The target is the PHLOEM PROTEIN 2-LIKE A1-like protein of Mangifera indica: MATAQVQLPHDLQAVLKGGDPQIHASFDCLNEQRKGRKVIRARELTIFQGDDPSCWKWIFMPDTNGARVEVAESLEIDVLDVCKKFPVQQLTPSKYHLVYFVLRMEDTAFGFEGHPVTFKLLVPGQKPIERKQDLSKLPRKTWAVVPVGTFYGDPGMAGELKISMSEHGAQSKGGLIVNKLVILPLEEE

The starting binder is a nanobody, numbered sequentially along its chain: QVQLQESGGGVVGPGGSLRLACAFSGRRFREYIVAWFRQTPGEERDFVAAIFVILGATSYGDFVEGRFTITRDNAKNTVNLQMNFLKPEDTADYYCAAVNIFDLGSDKGYWGQGTQVTVSS

In silico complex, binder last:
């Protein structure tokens, strides 16, 4: 059982912004043992120019639970494009699911302010989910949970989930670290 | 829009119990982190307890020392705070707050109007 390390801030602004760095890590750590949870490591993601050492650096860091994992740090990139196709047959059927990335913004991160990153979730036979997030608003030097969307795992569903985060503007950017993508089954309604 | 309404405050003797409720009006209750804070006049608000409604995971302020329990009731869109072994130091206005997990890193969130708890010595 995880220690109660979630510290919510003492005022409205900190609660509203999720500015307590521990709330993100606690969310991911506390759901680690949930049955049917799928973790896609950074190496399993399709990262545009991810094998180009001028664009991305692959390093080992403590995960939210303290285990050392390999993650991708952007150095100086013009295009952010990270995606994964995930077979729906591997999902727990008849449950809602939450999809989120675990990301980190270094103190040296740049190029994200005013340039929201687009997160997409394409579920076979359902309306696409798209949201934008200004990653410069995330707490720095800590893992952040960045939700993509929720969906119902219809038992008759076939094909693949398509999950992505992207920013295709020409703005040079860097200092974003990609840890993992999580697909989390939720309790029944 | 989301609205939060606290209830259950009142006056109780030391060692007594109270149960606060935070009624959530709005969509997507399960996507919220709901928290209780408390405040005495002239002081900053203190974190009491929080629950990730989607998972049922909870957190407590250090001063709680196992005396309070936060729970959710998804059928009634309600978050409850059971307060036991109350002390005069627990006298405060108690506020419910909620933040959608998809709005983390933004200004978007909600506070209730508060409910007074008085523990008379």
């Amino acid at each position: 059982m995880a220690t109660a390390q979630v510290q919510l801030p003492h005022d409205l602004q900190a609660v509203l912004k999720g500015g307590d760095p521990q709330i993100h890590a606690s969310f991911d750590c506390l759901n680690e043992q949930r049955k049917g949870r799928k973790v896609i490591r950074a190496r399993e993601l399709t990262i545009f120019q991810g094998d180009d050492p001028s664009c991305w650096k692959w390093i080992f860091m403590p995960d939210t639970n303290g285990a050392r994992v390999e993650v991708a740090e952007s150095l100086e990139i013009d295009v952010l494009d990270v995606c994964k196709k995930f077979p729906v047959q591997q999902l727990t059927p008849s449950k809602y699911h939450l999809v989120y990335f675990v990301l980190r913004m270094e103190d040296t991160a740049f190029g994200f302010e005013g340039h929201p990153v687009t997160f997409k979730l394409l579920v076979p036979g359902q309306k696409p989910i798209e949201r934008k997030q200004d990653l410069s608003k995330l707490p720095r030097k800590t893992w952040a949970v960045v939700p993509v969307g929720t969906f119902y795992g219809d038992p008759g569903m076939a094909g693949e989930l398509k999950i992505s985060m992207s920013e295709h503007g020409a703005q040079s950017k860097g200092g974003l670290i990609v840890n993992k993508l999580v697909i989390l089954p939720l309790e029944e309604e | 829009q989301v609205q939060l309404q606290e209830s259950g405050g009142g006056v109780v003797g030391p060692g007594g119990s109270l149960r606060l409720a935070c009624a959530f009006s709005g969509r997507r209750f399960r996507e919220y982190i709901v928290a209780w804070f408390r405040q005495t006049p002239g002081e900053e608000r203190d974190f009491v307890a929080a629950i990730f409604v989607i998972l049922g995971a909870t957190s407590y302020g250090d001063f709680v020392e196992g005396r309070f329990t936060i729970t959710r009731d998804n059928a009634k869109n309600t978050v409850n705070l059971q307060m036991n072994f109350l002390k005069p130091e627990d006298t405060a206005d108690y506020y419910c707050a909620a933040v959608n997990i998809f709005d983390l890193g933004s200004d978007k969130g909600y506070w209730g109007q508060g409910t007074q708890v008085t523990v008379s010595s």

All structures and effects on binding are computed estimates, untested by experiment.

## Step 1: positions 59 and 102

Together, S59->G in CDR2 and F102->W in CDR3 are predicted to make the nanobody bind worse. Originally, S59 has no steady contact, while F102 lies against target R131, P147 and G149 and hydrogen-bonds to R131 through its backbone. The variant cannot be placed confidently, so its contacts offer no explanation. The starting design remains the template, the best design so far.

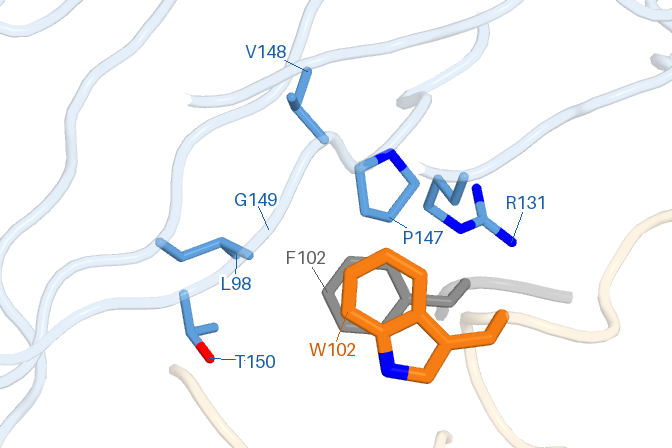
F102->W, with the old side chain gray, the new one orange, and target residues including R131, P147 and G149 blue. The close-ups each come from a single predicted structure, whose polar contacts are dashed; the text follows the consensus of the predictions, so the two can differ.

## Step 2: positions 105 and 107

For this binder, G105->Y with D107->G, both in CDR3, is predicted to help binding greatly. G105 only grazes target K137, whereas the tyrosine rests on target Q133, K137, L138 and P139 and hydrogen-bonds to the V145 backbone. D107 has no steady partner, and its replacement brushes target V6, Q7, L8 and Q13.

The pose shifts, bringing binder N74 into a hydrogen bond with target E189 and binder L104 onto target L16. The ring plausibly supplies missing surface while glycine allows a closer approach, though their contributions cannot be separated. This variant becomes the template.

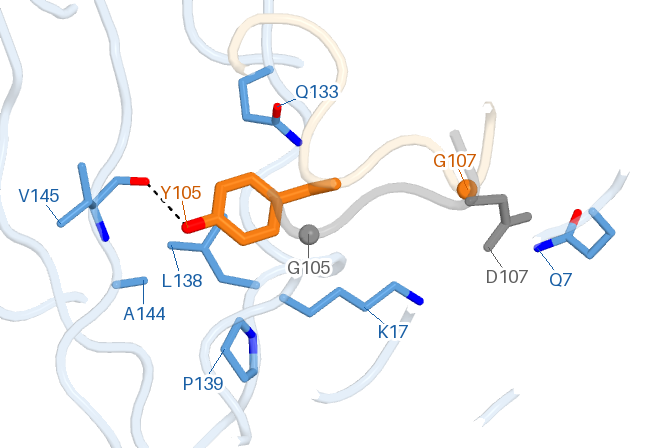
G105->Y and D107->G, with target Q7, Q133, L138, P139 and V145.

## Step 3: positions 33 and 102

When I33->V in CDR1 and F102->W enter the template, predicted binding is essentially unchanged. Valine gives up a marginal touch on target L16. Tryptophan keeps the phenylalanine's contacts with target R131, P147, V148 and G149 and adds L98 and T150. Binder I54 also reaches target L98, but binder I101 leaves target P147, so gains and losses may cancel. The template stays.

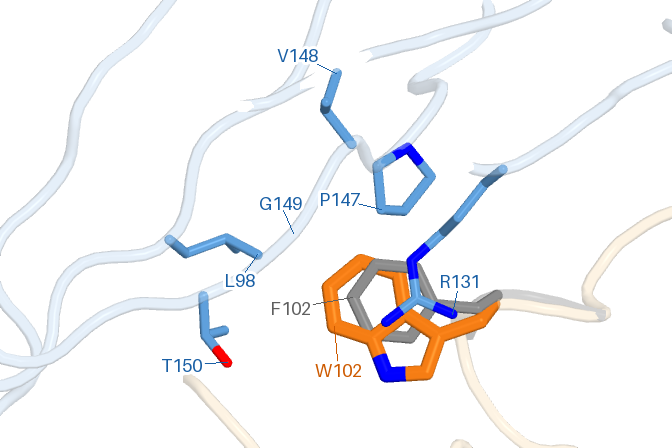
F102->W, with target L98, R131, P147 and T150.

## Step 4: positions 33 and 102

After I33->L and F102->Q, the binder is expected to lose affinity relative to the template. Leucine settles more fully onto target L16, but glutamine replaces all the ring's packing with a backbone hydrogen bond to target R131. A flexible polar side chain probably covers this patch less well than a flat ring. Neither change is kept.

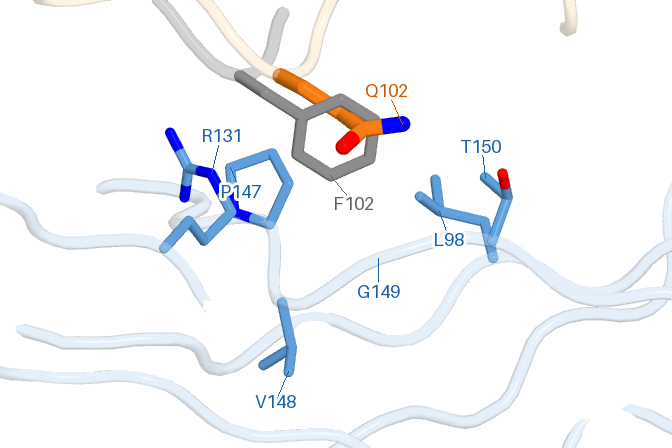
F102->Q, with target R131, P147, V148 and G149.

## Step 5: positions 59 and 105

On this prediction, S59->N with Y105->H would make binding weaker. In the template, S59 hydrogen-bonds to target D20 and rests on I23, whereas asparagine merely skims V15 and I23. Histidine retains target Q133, L138 and the bond to V145, but the smaller ring misses K137 and P139. Binder N74 also loses its bond to target E189. Any of these losses could matter, and the template stands.

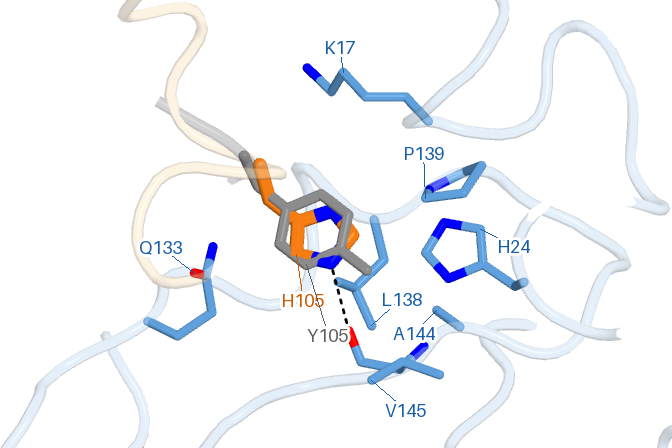
Y105->H, with target Q133, L138, P139 and V145.

## Step 6: positions 105 and 110

The CDR3 changes Y105->N and Y110->R make the modeled nanobody bind far worse. Asparagine offers a hydrogen bond to target Q133 in place of the tyrosine's broad packing and bond to V145. Y110 lies on target T3 and Q5, but arginine finds no lasting partner. The pose moves, and binder F47 leaves target V15. Removing two aromatic surfaces is the likely cost, and the pair is dropped.

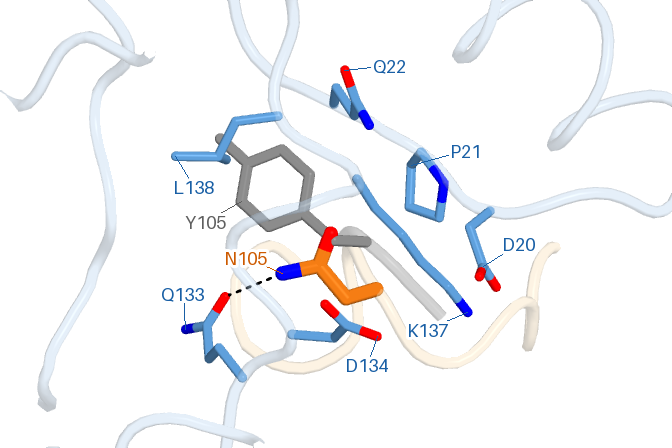
Y105->N, with target Q133, K137 and L138.

## Step 7: positions 54 and 102

For this binder, I54->M in CDR2 with F102->Y is predicted to help binding. Isoleucine meets only target L186, while the longer, more flexible methionine spans L98, T150 and L186. Tyrosine keeps a ring on target R131, P147 and G149, though not V148, and binder F52 and S59 stop packing against target I23. Methionine's reach across a largely nonpolar strand surface may outweigh these losses. Both changes enter the template.

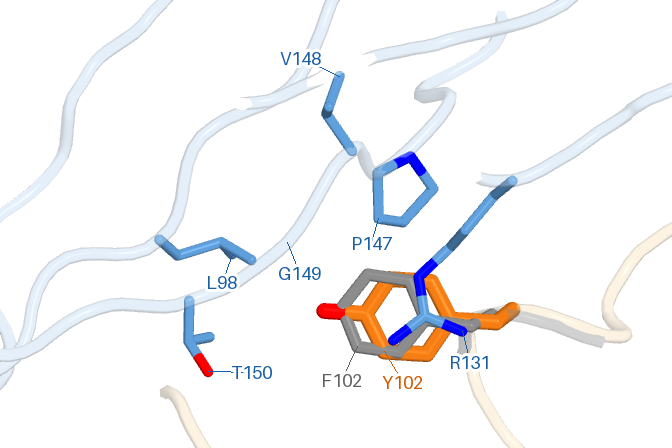
F102->Y, with target R131, P147 and G149.

## Step 8: positions 54 and 109

When M54->I and the CDR3 change G109->F are introduced, computed binding is weakened. Isoleucine again reaches only target L186. Where glycine just touches target L8, phenylalanine presses against L12 and Q13. The pose shifts, with binder L55 gaining target L186 and binder F37 losing target V15. Both shorter reach at 54 and added bulk at 109 may contribute. The template is retained.

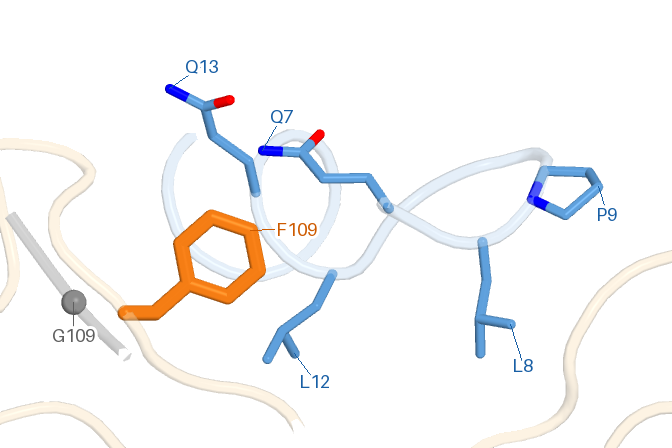
G109->F, with target L8, L12 and Q13.

## Step 9: positions 55 and 101

After L55->A in CDR2 and I101->L in CDR3, expected affinity falls below the template's. Alanine preserves a backbone hydrogen bond to target R34 but loses the nonpolar contact with L184. L101 adds target L98 to the existing P147 contact. Binder Y102 gains a backbone bond to target R131, while binder N74 loses its bond to target E189. The gains apparently do not cover the losses, and neither change is kept.

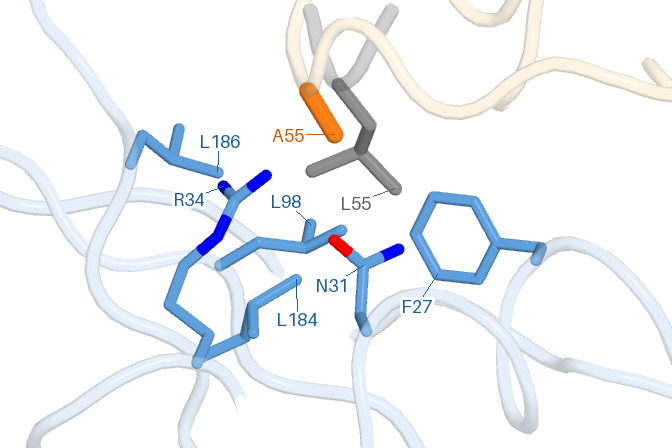
L55->A, with target F27, R34 and L184.

## Step 10: positions 31 and 57

On this prediction, E31->D in CDR1 with A57->S in CDR2 would make binding stronger. Neither acid at 31 holds a steady contact. Alanine lightly touches target L30, and serine is similarly tentative against F27, L30 and N31. These contacts do not explain the gain. The variant becomes the template.

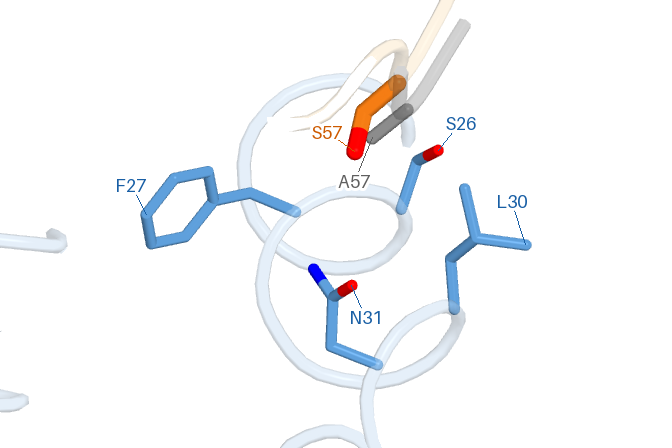
A57->S, with target F27, L30 and N31.

## Step 11: positions 55 and 103

Combining L55->D with D103->K in CDR3 is predicted to make the nanobody bind far worse. In the template, L55 nestles against target F27 and L184, while D103 only grazes target Q5. No reliable pose emerges for the variant. A charge is probably unwelcome between those hydrophobic residues, although the charge reversal at 103 could also matter. The template stays.

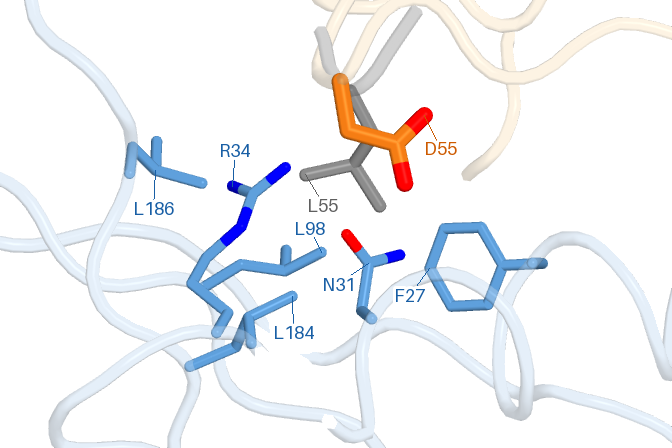
L55->D, laid onto the template's pose, with target F27, R34 and L184.

## Step 12: positions 52 and 99

For this binder, F52->L in CDR2 with V99->T in CDR3 hinders predicted binding. Leucine still meets target F27, but without an aromatic ring. The more polar threonine exchanges valine's contact with target L16 for L12. In the shifted pose, binder A97, Y105 and W111 gain target L12, V145 and D11, respectively. These additions may fit less well than the original hydrophobic pairings. The pair is set aside.

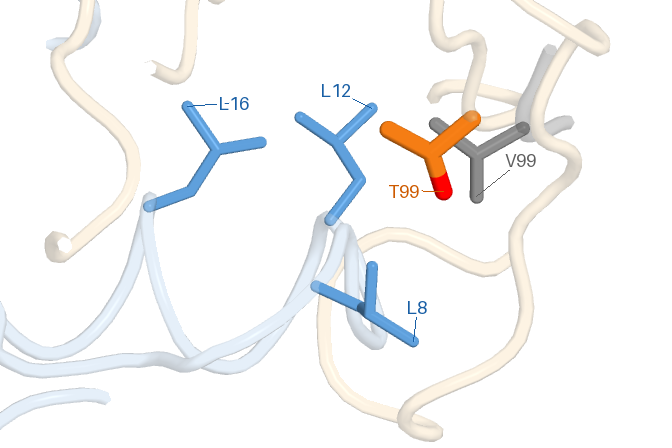
V99->T, with target L8, L12 and L16.

## Step 13: positions 107 and 109

When G107->L and G109->I are introduced, modeled binding is weakened. In the current template, the G107 backbone hydrogen-bonds to target Q7, Q13 and the L8 backbone, and G109 pairs with the backbone of target V6. All these bonds disappear as the pose shifts. Leucine scarcely reaches target Q13, while isoleucine lies on L12 and Q13. Side chains here probably keep the two backbones apart, and the glycines stay.

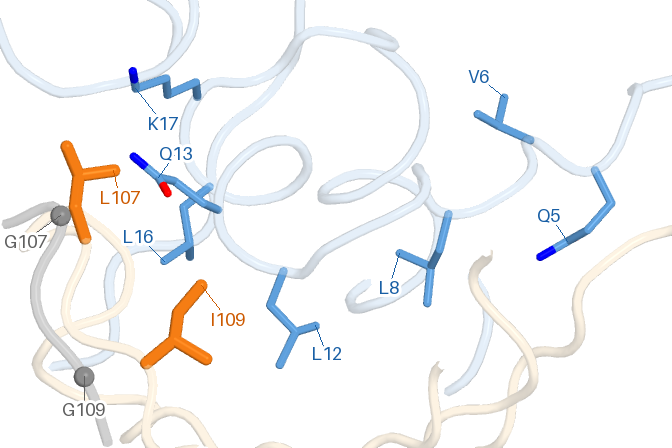
G107->L and G109->I, with target V6, L8, L12 and Q13.

## Step 14: positions 30 and 101

After R30->P in CDR1 and I101->V, the binder is expected to lose much affinity. Proline cannot replace the arginine's hydrogen bond to target T150, and the shorter valine retains little of the contact with target P147. Proline's restricted backbone may also reshape CDR1, consistent with the altered pose. The template is unchanged.

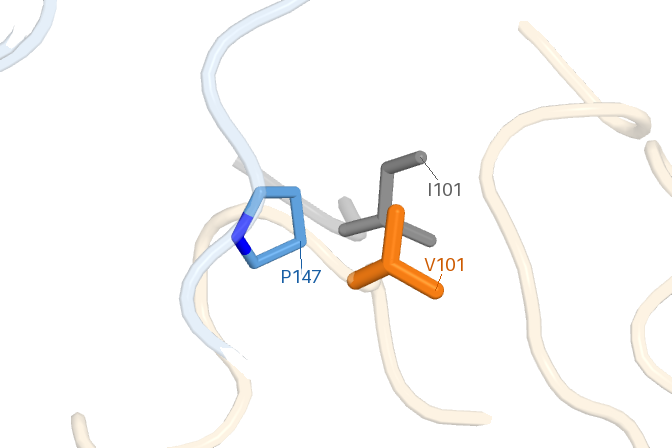
I101->V, with target P147.

## Step 15: positions 57 and 107

On this prediction, S57->T with G107->A would make binding weaker. Threonine trades light touches on target F27, L30 and N31 for packing on S26, and binder R30 gains target Y96. Alanine, however, loses the glycine's hydrogen bonds and only brushes target Q13. Even a methyl group seems too much for this close backbone approach. Neither change is kept.

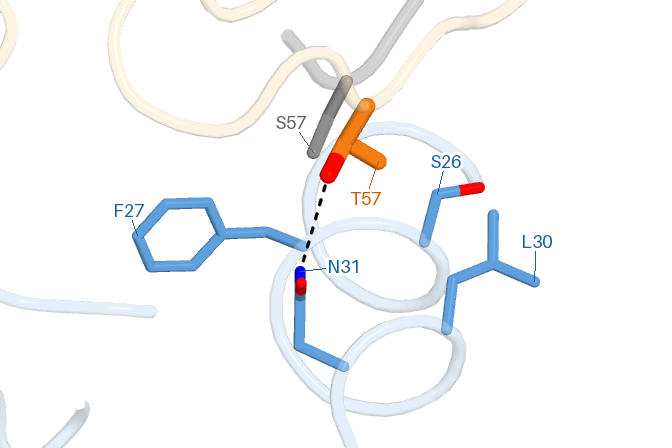
S57->T, with target S26, F27, L30 and N31.

## Step 16: positions 52 and 105

Together, F52->S and Y105->E are predicted to make the nanobody bind far worse. In the template, F52 meets target F27, and Y105 covers target H24, Q133, K137, L138 and P139 while bonding to V145. The variant has no dependable pose, plausibly because neither polar replacement can supply a ring's packing surface. The template stands.

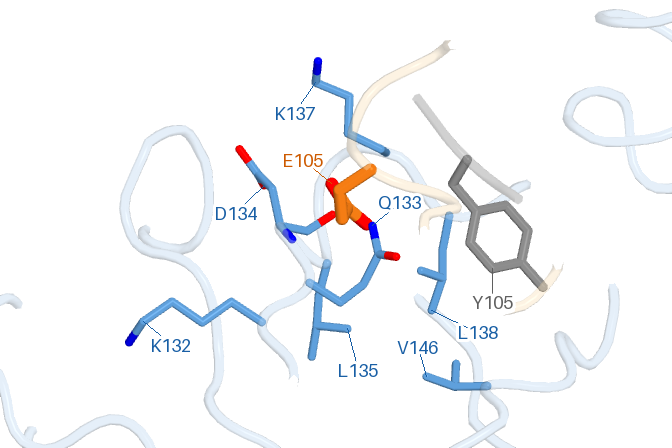
Y105->E, laid onto the template's pose, with target Q133, K137 and L138.

## The resulting design

The best design comes from step 10 and carries E31->D, I54->M, A57->S, F102->Y, G105->Y and D107->G. It has a confidently modeled interface and is predicted to bind far better than the start.

Its sequence is: QVQLQESGGGVVGPGGSLRLACAFSGRRFRDYIVAWFRQTPGEERDFVAAIFVMLGSTSYGDFVEGRFTITRDNAKNTVNLQMNFLKPEDTADYYCAAVNIYDLYSGKGYWGQGTQVTVSS

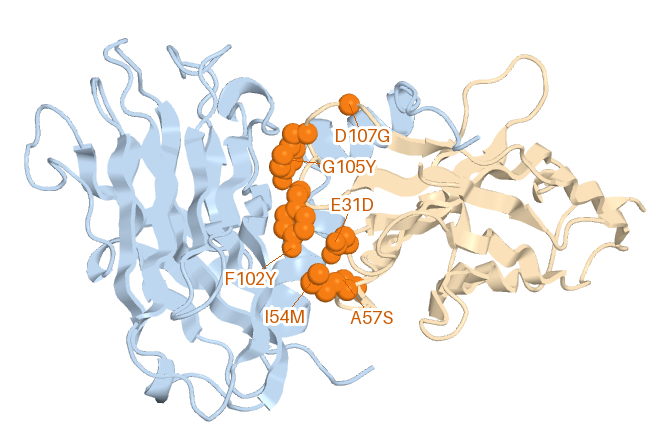
The final complex, with the target pale blue, the binder pale orange and the changed side chains as orange spheres.

Although paired changes leave individual contributions uncertain, the predictions favor a CDR3 that combines rings with glycines. Tyrosine at 105 covers the target's Q133 to P139 region and bonds to V145, an aromatic at 102 lies on target R131, P147 and G149, and Y110 meets target A4 and Q5. Glycines at 107 and 109 let the backbone bond along target V6 to L8.

Elsewhere, the models favor hydrophobic side chains with sufficient reach: F52 and L55 against target F27, M54 across target L98, T150 and L186, V99 on target L16, and I101 on target P147. Binder R30 bonds to target T150, while framework R72 and N74 engage target E189 through a salt bridge and a hydrogen bond. The predictions argue against side chains at 107 or 109, proline at 30, a charge or truncation at 55, and smaller or more polar substitutes for the contacting rings.